# Reshaping an Antibody Against a Bacterial Phosphohydrolase

The target is a metal-dependent phosphohydrolase from the bacterium *Paenibacillus curdlanolyticus*, and the sequence shown may be only one domain of it. The binder is an antibody Fv, a heavy chain paired with a light chain. Every structure and every verdict on binding below was computed, and nothing was measured at the bench.

Target: MIPLSTLTKAILIATEIHDGQTDKGGNPYILHPLRLLTKASTEDERIVAVLHDVLEDTSYRLQDLVTDGFSQSILDALTALTKLEGESYESFIVRIKQNELATKVKILDIADNMDISRIPTPSEQDIKRIEKYQQALRILYR

Starting antibody (heavy, then light): VH: QVQLQESGPGLVAPSQSLSITCTVSGFSLELYYVNWVRQPPGKGLEWLGMIGRVGTTFYNSALKSRLSISKDNSKSQVFLKMNSLHTDDTARYYCARDWKMQMAYWGQGTTVTVSS VL: DIVLTQSPASLSASVGETVTITCRASGNINKHLAWYQQKQGKSPQLLVYYKGKLADGVPSRFSGSGSGTQYSLKINSLQPDDFGSYYCQHNYDYPLTFGGGTKLEIK

Backbone model:
Amino acid sequence: MIPLSTLTKAILIATEIHDGQTDKGGNPYILHPLRLLTKASTEDERIVAVLHDVLEDTSYRLQDLVTDGFSQSILDALTALTKLEGESYESFIVRIKQNELATKVKILDIADNMDISRIPTPSEQDIKRIEKYQQALRILYR
Amino acid sequence: QVQLQESGPGLVAPSQSLSITCTVSGFSLELYYVNWVRQPPGKGLEWLGMIGRVGTTFYNSALKSRLSISKDNSKSQVFLKMNSLHTDDTARYYCARDWKMQMAYWGQGTTVTVSS
Amino acid sequence: DIVLTQSPASLSASVGETVTITCRASGNINKHLAWYQQKQGKSPQLLVYYKGKLADGVPSRFSGSGSGTQYSLKINSLQPDDFGSYYCQHNYDYPLTFGGGTKLEIK
């Protein structure tokens, strides 16, 4: 049996962890990390992009990444992309900026979240979120 | 139908080694983790260790020097080995399937008595 | 290693009462806490995982709550079948550990 590539493992894990999750519009949540994966430029960026939310409010843990054989570089980026308890959004973005791989993936994440073409009638809440995202991009592109 | 069954020696002398086999059915060891847990008579549950989908292992800190967990995916078997047995190792030994922090499927357990 | 201190060690309650069992972790486990029920002579059965998610087939009168280092299992409207021992367990980081257990006796 031929071992799975690291990217294939990442896709399998993301699909397993996000199975049954939906976004606010009721669509399968897995579509978001898959869109990011298709827009990433390098293999490491693809792996981090597809896994970027697996630690966020899921049953998947940081040590599961170790148990499943991911590198320290991948672990560090995913840790940077996971908001800490009590951390402000601005502090979170500043912390992400310190990791190049995480920064590249967060830019993709923000761009996908800002795509209002998937929102038929944007609310006032949606517009406020876009403003927050624009400020985050200013920090990440510095 | 998910099942796990432990098979062990029953009685073992002190200073010898313990080998227990967990035979599983209804799922693939390539997709799930397996944990080992023991329970001394009249006492609580103690986690021993685990083996992950790609064979990565972790062990109870106090027992790490005496424990070894391995598996054979093609035989659907997970193996627990413990060296240098003490009478305090007398317990019921369980294997349990784990994924997404859900250890929902346990074997019936096998009792191991360490006595001369 | 994260140590779980479970209390009380035992309690008695009547059918229909509501009881709460607590579990304190020696460090932040960020909701990675599970609860198990074990009846005499039987294997443990998962009740709750990730703080408050019910395992399949578990009645909604069981509920888990907590954050950080403090967690609780609440059993509403006790039934005769609820008699047994209860264990908390964290899976935040390896090694995993269990609490010392709570024996629940139905009056």
């Amino acid at each position: 049996m031929i071992p799975l590539s690291t990217l294939t493992k990442a896709i399998l894990i993301a699909t397993e962890i996000h199975d049954g999750q939906t976004d606010k519009g009721g669509n399968p949540y897995i579509l978001h990390p898959l869109r990011l994966l298709t827009k990433a430029s390098t293999e490491d960026e693809r792996i981090v992009a597809v896994l970027h939310d697996v630690l966020e409010d899921t049953s998947y843990r940081l040590q599961d990444l170790v148990t499943d054989g991911f590198s320290q570089s991948i672990l560090d980026a995913l840790t940077a992309l996971t908001k800490l308890e009590g951390e402000s959004y601005e502090s979170f973005i500043v912390r992400i900026k310190q990791n190049e791989l995480a920064t590249k993936v967060k830019i993709l994440d923000i761009a996908d979240n800002m795509d209002i073409s998937r929102i038929p009638t944007p609310s006032e809440q949606d517009i406020k979120r876009i403003e927050k995202y624009q400020q985050a991009l200013r920090i990440l592109y510095r | 139908q998910v099942q796990l069954q432990e098979s062990g020696p029953g009685l073992v002398a002190p200073s010898q080694s313990l080998s227990i086999t967990c035979t599983v059915s209804g799922f693939s060891l390539e997709l799930y983790y397996v944990n080992w847990v023991r329970q001394p008579p009249g006492k609580g549950l103690e986690w021993l260790g685990m083996i992950g989908r790609v064979g990565t292992t972790f062990y109870n800190s106090a027992l790490k020097s005496r424990l070894s967990i391995s598996k054979d995916n093609s035989k659907s078997q997970v193996f627990l080995k413990m060296n240098s047995l003490h009478t305090d190792d007398t317990a019921r030994y369980y294997c349990a399937r784990d994924w997404k922090m859900q250890m929902a499927y346990w074997g019936q357990g096998t009792t191991v008595t360490v006595s001369s | 290693d994260i140590v779980l201190t479970q209390s009380p060690a035992s309690l008695s309650a009547s059918v229909g009462e509501t009881v709460t069992i607590t579990c304190r972790a020696s460090g932040n486990i960020n909701k990675h806490l599970a609860w198990y029920q074990q009846k005499q002579g039987k294997s443990p059965q998962l009740l709750v995982y990730y703080k408050g998610k019910l395992a399949d087939g578990v009645p909604s009168r069981f509920s888990g709550s907590g954050s950080g280092t403090q967690y609780s299992l609440k059993i509403n409207s006790l039934q005769p079948d609820d008699f047994g021992s209860y264990y908390c367990q964290h899976n935040y980081d390896y090694p995993l550990t269990f609490g010392g257990g709570t024996k629940l006796e139905i009056k």

Residues are numbered sequentially along each chain as shown. The target site combines helical residues (K9, L12, I13, E16, I17, Q63, D64, T67, D68) with loop residues (M1 to L4, D19, D57 to R61, G69). It is rich in acidic side chains, with oily patches between them and a few basic residues, K9 and R61, nearby.

The model gave no dependable picture of how the starting antibody sits on this site, so its contacts cannot be described. Each round changed the running best, and a change was carried forward only if it was predicted to improve on it.

## 1. Heavy Y33N

Y33 lies in CDR-H1, the first heavy-chain loop. This substitution replaced a large aromatic side chain that carries a hydroxyl with asparagine, which is small and polar. What Y33 touched was unknown at this stage.

The change was predicted to be damaging, and Y33 stayed. The variant had no reliable pose either, so any reason is tentative, but asparagine keeps some polarity while giving up the aromatic ring, and that loss may matter.

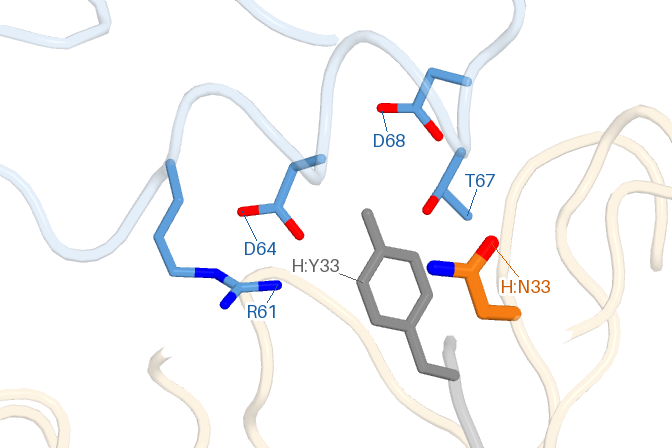
Heavy Y33N, with the old side chain in gray, the new one in orange and target residues R61, D64, T67 and D68 in blue. The close-ups each come from a single predicted structure, whose polar contacts are dashed; only those that persist from model to model count as bonds in the text.

## 2. Heavy Y33F

The same position was changed again, this time to phenylalanine. The ring remains and only the hydroxyl goes, which makes this a narrow test of the polar group. The contacts of Y33 were still unresolved.

This variant was also predicted to bind more weakly than the running best, and it was dropped. With no trustworthy pose to consult, the likeliest inference is that the hydroxyl contributes something the bare ring cannot.

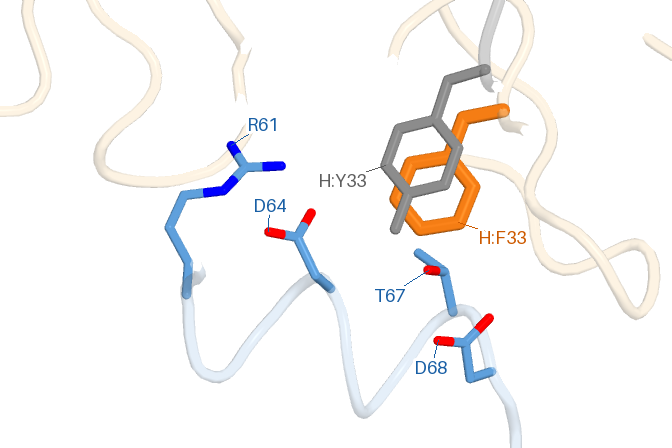
Heavy Y33F, shown near target residues R61, D64, T67 and D68.

## 3. Heavy R53P

R53 sits in CDR-H2, the second heavy-chain loop. Proline removes its long, positively charged side chain and also stiffens the backbone. No contacts could be assigned to R53 in the running best.

The substitution was predicted to be deleterious, so arginine stayed. The variant's pose was unreliable too. Losing a positive charge near an acidic site is a plausible cause, though proline's rigidity could have contributed.

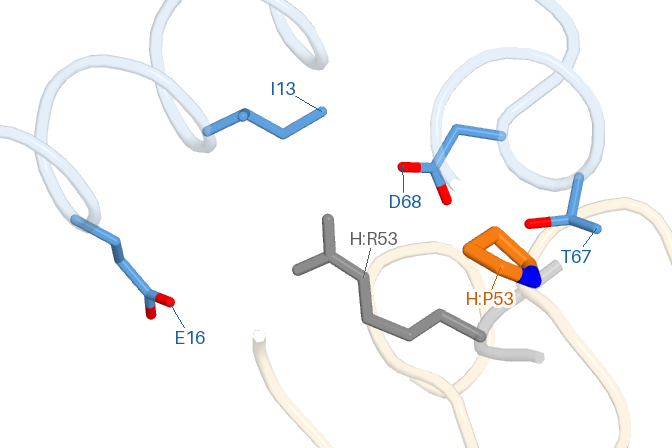
Heavy R53P, shown near target residues I13, E16, T67 and D68.

## 4. Light Y94T

Attention moved to the light chain, where Y94 lies in the third loop, CDR-L3. Threonine keeps a hydroxyl but is much smaller and has no ring. Again, the contacts of the original residue were not known.

The model predicted weaker binding, and Y94 was kept. The new residue's contacts could not be resolved, so the reason stays open. The loss of aromatic bulk is one possibility.

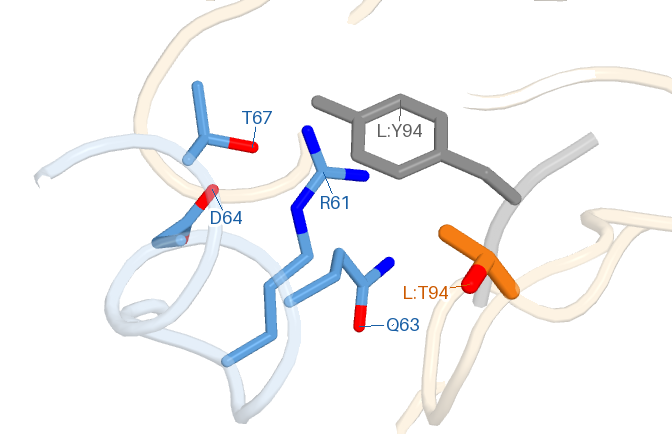
Light Y94T, shown near target residues R61, Q63, D64 and T67.

## 5. Heavy T56A

T56, in CDR-H2, has a small side chain with a hydroxyl. Alanine is slightly smaller and cannot form a side-chain hydrogen bond. There was no dependable view of what T56 touched.

The swap was predicted to be neutral. It offered no gain, so T56 remained in the running best. Without a reliable pose before or after, the contacts cannot say why the change made so little difference.

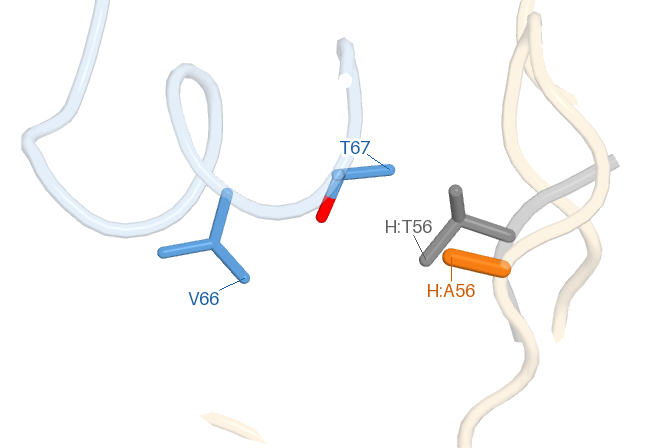
Heavy T56A, shown near target residues V66 and T67.

## 6. Heavy F58H

F58 is also in CDR-H2. Here an oily aromatic side chain gave way to histidine, which is aromatic too but polar. The contacts of F58 had never been resolved.

The substitution was predicted to be beneficial, and H58 was carried forward. The model now gave a pose clear enough to read, in which H58 hydrogen-bonds to the target's T67. That suits the chemistry, since histidine can form a side-chain hydrogen bond and phenylalanine cannot.

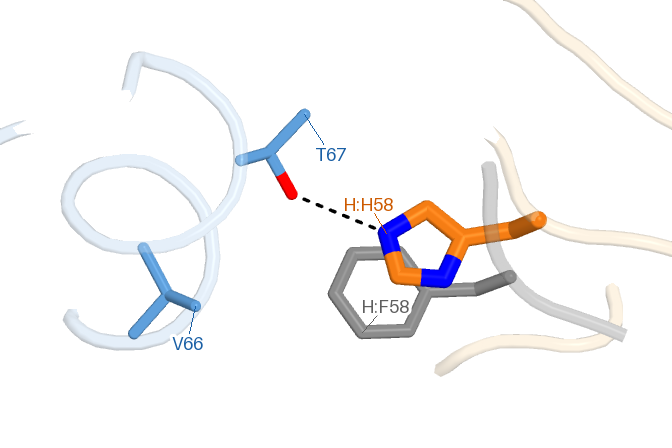
Heavy F58H, shown near target residues V66 and T67.

## 7. Heavy V54M

With H58 in place, the next change was at V54 in CDR-H2, which rested against the target's D68. Methionine is also oily, but longer and more flexible.

It was predicted to be tolerated, with no real change from the running best, and V54 stayed. M54 kept the contact with D68 and added one with K9, as its extra length would allow. Elsewhere, heavy K100 gained I17 but lost E16, and light Y94 gained Q63. Heavy E30 and L31 both lost contacts with L4. These gains and losses may roughly cancel.

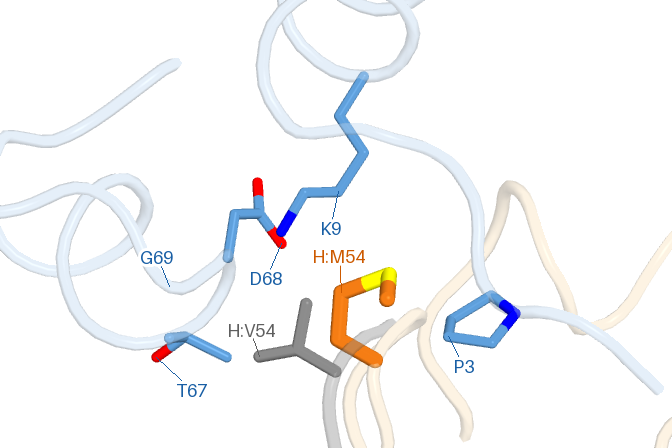
Heavy V54M, shown near target residues P3, K9, T67, D68 and G69.

## 8. Heavy G52R

G52, another CDR-H2 residue, made only marginal contact with the target's T67. Arginine put a long, charged side chain where there had been none.

The prediction was weaker binding, and glycine was retained. The variant had no reliable pose, so no new contacts can be listed. A positive charge might seem welcome near acidic residues, but the sheer size of arginine may be hard to fit at this position.

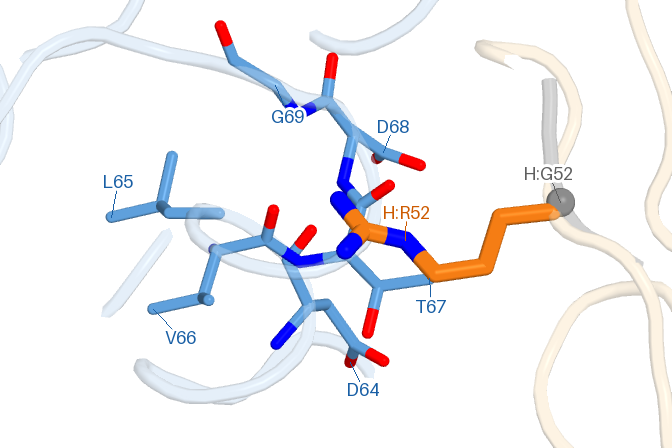
Heavy G52R, with the variant laid onto the earlier design's pose near target residues D64, L65, V66, T67, D68 and G69.

## 9. Light K31G

K31 is in CDR-L1, the first light-chain loop, and had no lasting contact with the target. Glycine removed its whole side chain, including the positive charge.

The change was predicted to be highly advantageous, far better than the running best, and G31 was carried forward. Yet G31 touches nothing on the target either. The differences lay in CDR-H3, the third heavy-chain loop. K100 gained a backbone hydrogen bond to E16 and a side-chain hydrogen bond to the backbone of D19. On the other side of the ledger, D98 came close to E16, which is also negative, W99 lost its packing on E16, and M101 lost S59 and R61. These shifts do not clearly explain so large a gain.

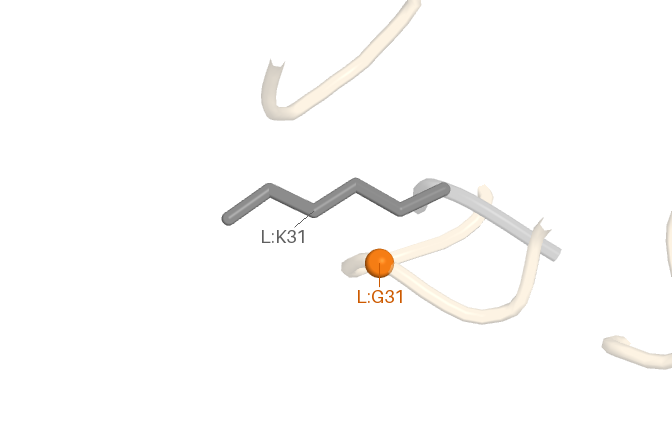
Light K31G, at a position with no target residue close enough to be drawn.

## 10. Heavy D98T, Heavy W99R and Light N91W

Three substitutions came together. In CDR-H3, D98 sat uncomfortably near the target's E16, and W99 only grazed that same residue. In CDR-L3, N91 brushed against R61.

The trio was predicted to bind more tightly than the running best, and all three were carried forward. T98 now lightly touches E16 without a negative charge, R99 forms a salt bridge with D19, and W91 packs on S59 and R61 while its backbone hydrogen-bonds to R61. Heavy Y32 and R53 also gained contacts with E16, and K100 gained packing on D19, while light H32 lost S59. Better charge matching and more aromatic surface are reasonable explanations, but this round cannot divide the credit.

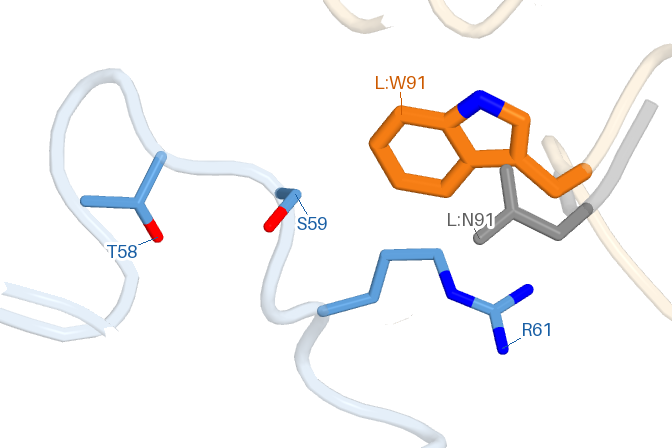
Light N91W, shown near target residues T58, S59 and R61.

## 11. Heavy R99H

The newly introduced R99, with its salt bridge to the target's D19, was then replaced by histidine, which is shorter and less reliably charged.

Predicted binding was about the same, so R99 stayed. H99 gave up the salt bridge and only skimmed E16. Heavy Y32 and R53 also lost their contacts with E16, and M101 lost I17. On contacts alone a penalty might be expected, and the model does not show what made up for the losses.

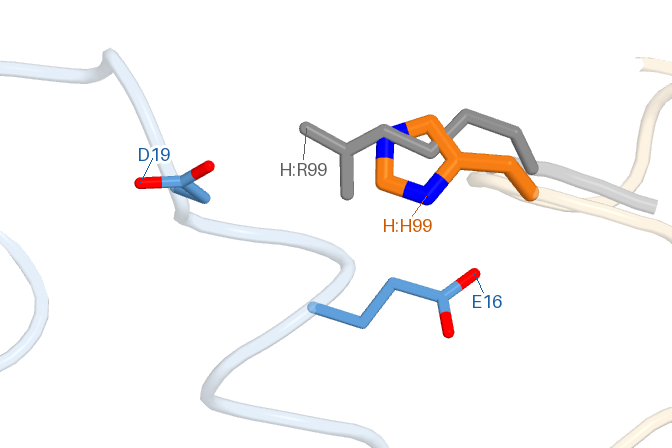
Heavy R99H, shown near target residues E16 and D19.

## 12. Heavy Y32K

Y32 in CDR-H1 packed its ring against the target's E16. Lysine swapped that aromatic surface for a flexible, positively charged chain.

This too was predicted to be neutral, and Y32 was kept. K32 forms a salt bridge with E16. One kind of favorable contact seems to have replaced another, which fits an acidic residue that can accept either a neighboring ring or an opposite charge.

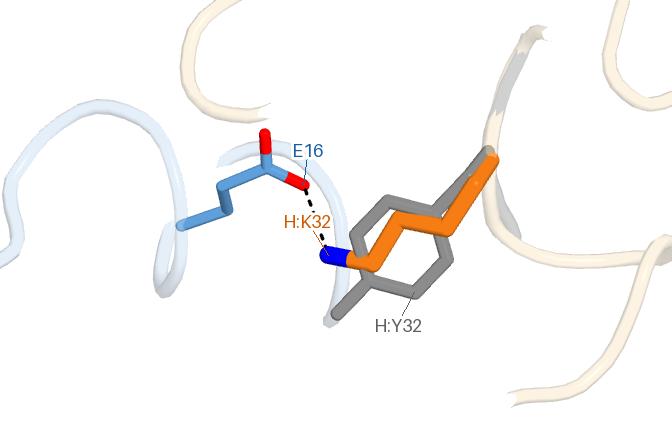
Heavy Y32K, shown near target residue E16.

## 13. Heavy T56V, Heavy T98D and Heavy M101A

This round again combined three changes. T56 packed on T67 and used its side chain to hydrogen-bond to that residue's backbone. T98 lightly touched E16. M101, in CDR-H3, packed on I17, Y60 and D64.

Together they were predicted to be severely deleterious, and none was kept. V56 still packs on T67 but has no hydrogen bond, D98 only grazes R61, and A101 barely reaches S59 and R61. R99 exchanged its salt bridge with D19 for one with E16, and heavy L31 and Y32 lost contacts. New hydrogen bonds from heavy K100 and light Y50 did not rescue the design. Losing methionine's oily bulk may have hurt, but the three effects cannot be separated.

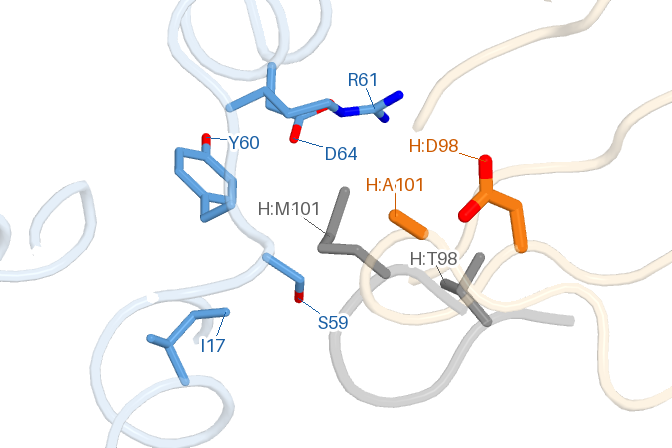
Heavy M101A and T98D, shown near target residues I17, S59, Y60, R61 and D64.

## 14. Heavy R99P

R99, still in its salt bridge with D19, was next changed to proline, which has no charge and restricts the backbone.

The result was a prediction of much weaker binding, and arginine remained. P99 makes only slight contact with E16, and M101 lost its packing on I17, while light H32 regained S59. Histidine also lost the salt bridge here without a predicted penalty, so that loss alone is a poor explanation. Proline's rigidity within the loop is a likelier one.

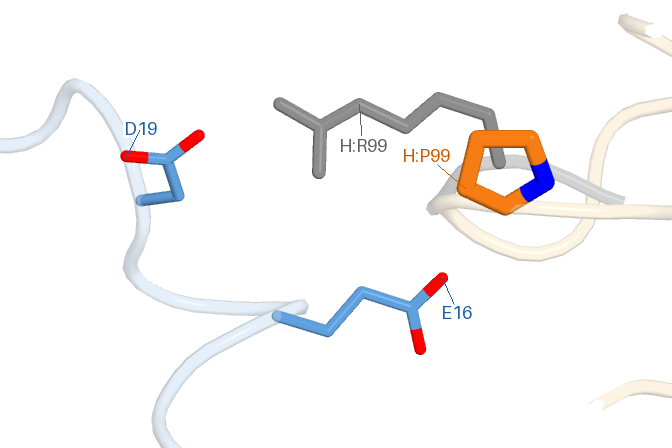
Heavy R99P, shown near target residues E16 and D19.

## 15. Heavy R53I

By now the role of R53 could be seen. It packed on the target's I13 and D68 and formed salt bridges with E16 and D68. Isoleucine kept some oily bulk but removed the charge.

The substitution was predicted to be damaging, and R53 stayed. I53 still packs on D68, but I13 and both salt bridges are gone. R99 turned toward E16 without making up the difference. The missing positive charge is the probable reason, in line with the earlier proline result.

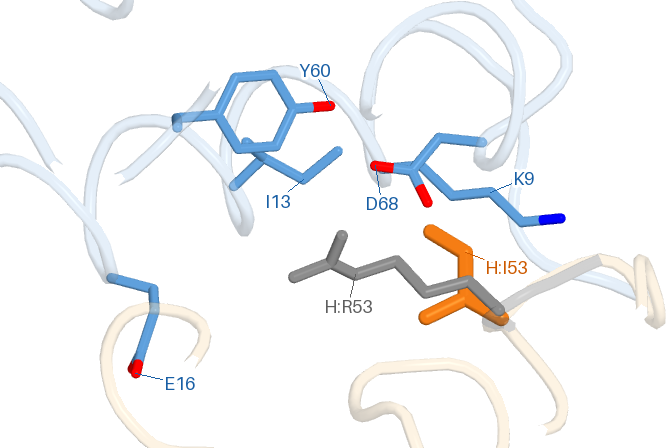
Heavy R53I, shown near target residues K9, I13, E16, Y60 and D68.

## 16. Heavy Y33G

Y33 could now be read as well. It packed on the target's T67 and D68 and hydrogen-bonded to D68. Glycine removed the entire side chain.

Binding was predicted to be far weaker, and tyrosine was retained. G33 makes no lasting contact, and nearby E30, Y32 and R53 lost contacts with L4 or E16. Losing the ring and the hydroxyl together plausibly accounts for the size of the drop.

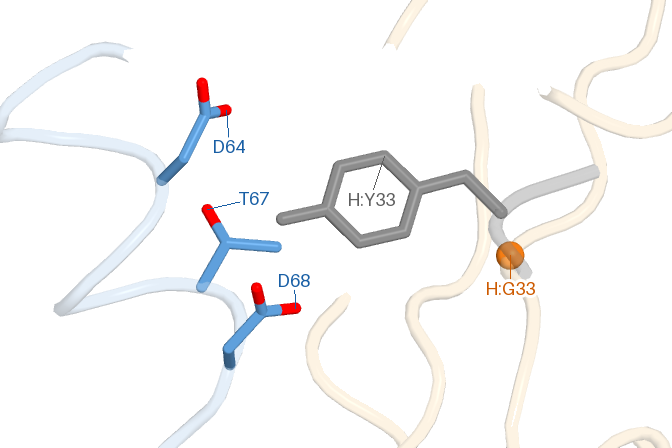
Heavy Y33G, shown near target residues D64, T67 and D68.

## The Design That Came Out Ahead

The overall best was the design from round 10, which carries heavy F58H, D98T and W99R with light K31G and N91W. It was predicted to be far better than the starting antibody, and its modelled pose is a confident one.

Final antibody (heavy, then light): VH: QVQLQESGPGLVAPSQSLSITCTVSGFSLELYYVNWVRQPPGKGLEWLGMIGRVGTTHYNSALKSRLSISKDNSKSQVFLKMNSLHTDDTARYYCARTRKMQMAYWGQGTTVTVSS VL: DIVLTQSPASLSASVGETVTITCRASGNINGHLAWYQQKQGKSPQLLVYYKGKLADGVPSRFSGSGSGTQYSLKINSLQPDDFGSYYCQHWYDYPLTFGGGTKLEIK

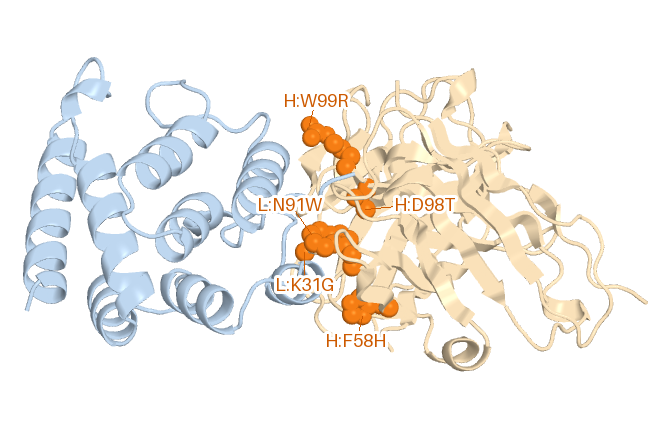
The final complex, with the target in pale blue, the antibody in pale orange and the side chains that differ from the start as orange spheres.

## What This Target Wants From a Binder

The predictions favor a heavy chain that answers the acidic helix with polar and positive groups. Position 33 is the clearest case. Asparagine, phenylalanine and glycine were all predicted to be worse than tyrosine, so both the ring and the hydroxyl appear to matter against T67 and D68. Position 53 favors arginine, which reaches E16 and D68, since neither proline nor isoleucine could replace it.

At heavy 58, histidine's hydrogen bond to T67 was preferred to phenylalanine. Glycine suits heavy 52 better than bulky arginine. Heavy 32 and 54 look more forgiving, as lysine and methionine were tolerated there. T56 is less certain. Alanine was neutral in the starting antibody, and valine was tested only alongside other changes.

In CDR-H3, position 99 accepts arginine or histidine, but proline is best avoided. An aspartate at 98 risks repulsion from E16, and M101 offers oily contact with I17 and Y60, but both lessons rest on combined changes. K100 makes several contacts with E16, S59 and D19, though it was never varied.

On the light chain, tryptophan at 91 gives broad contact with S59 and R61, again with shared credit. Tyrosine was preferred to threonine at 94, and glycine strongly to lysine at 31, for reasons the contacts leave unclear. Overall, the predictions favor positive charge near the acidic residues, aromatic side chains that can also hydrogen-bond, and loops free of ill-placed bulk or rigidity.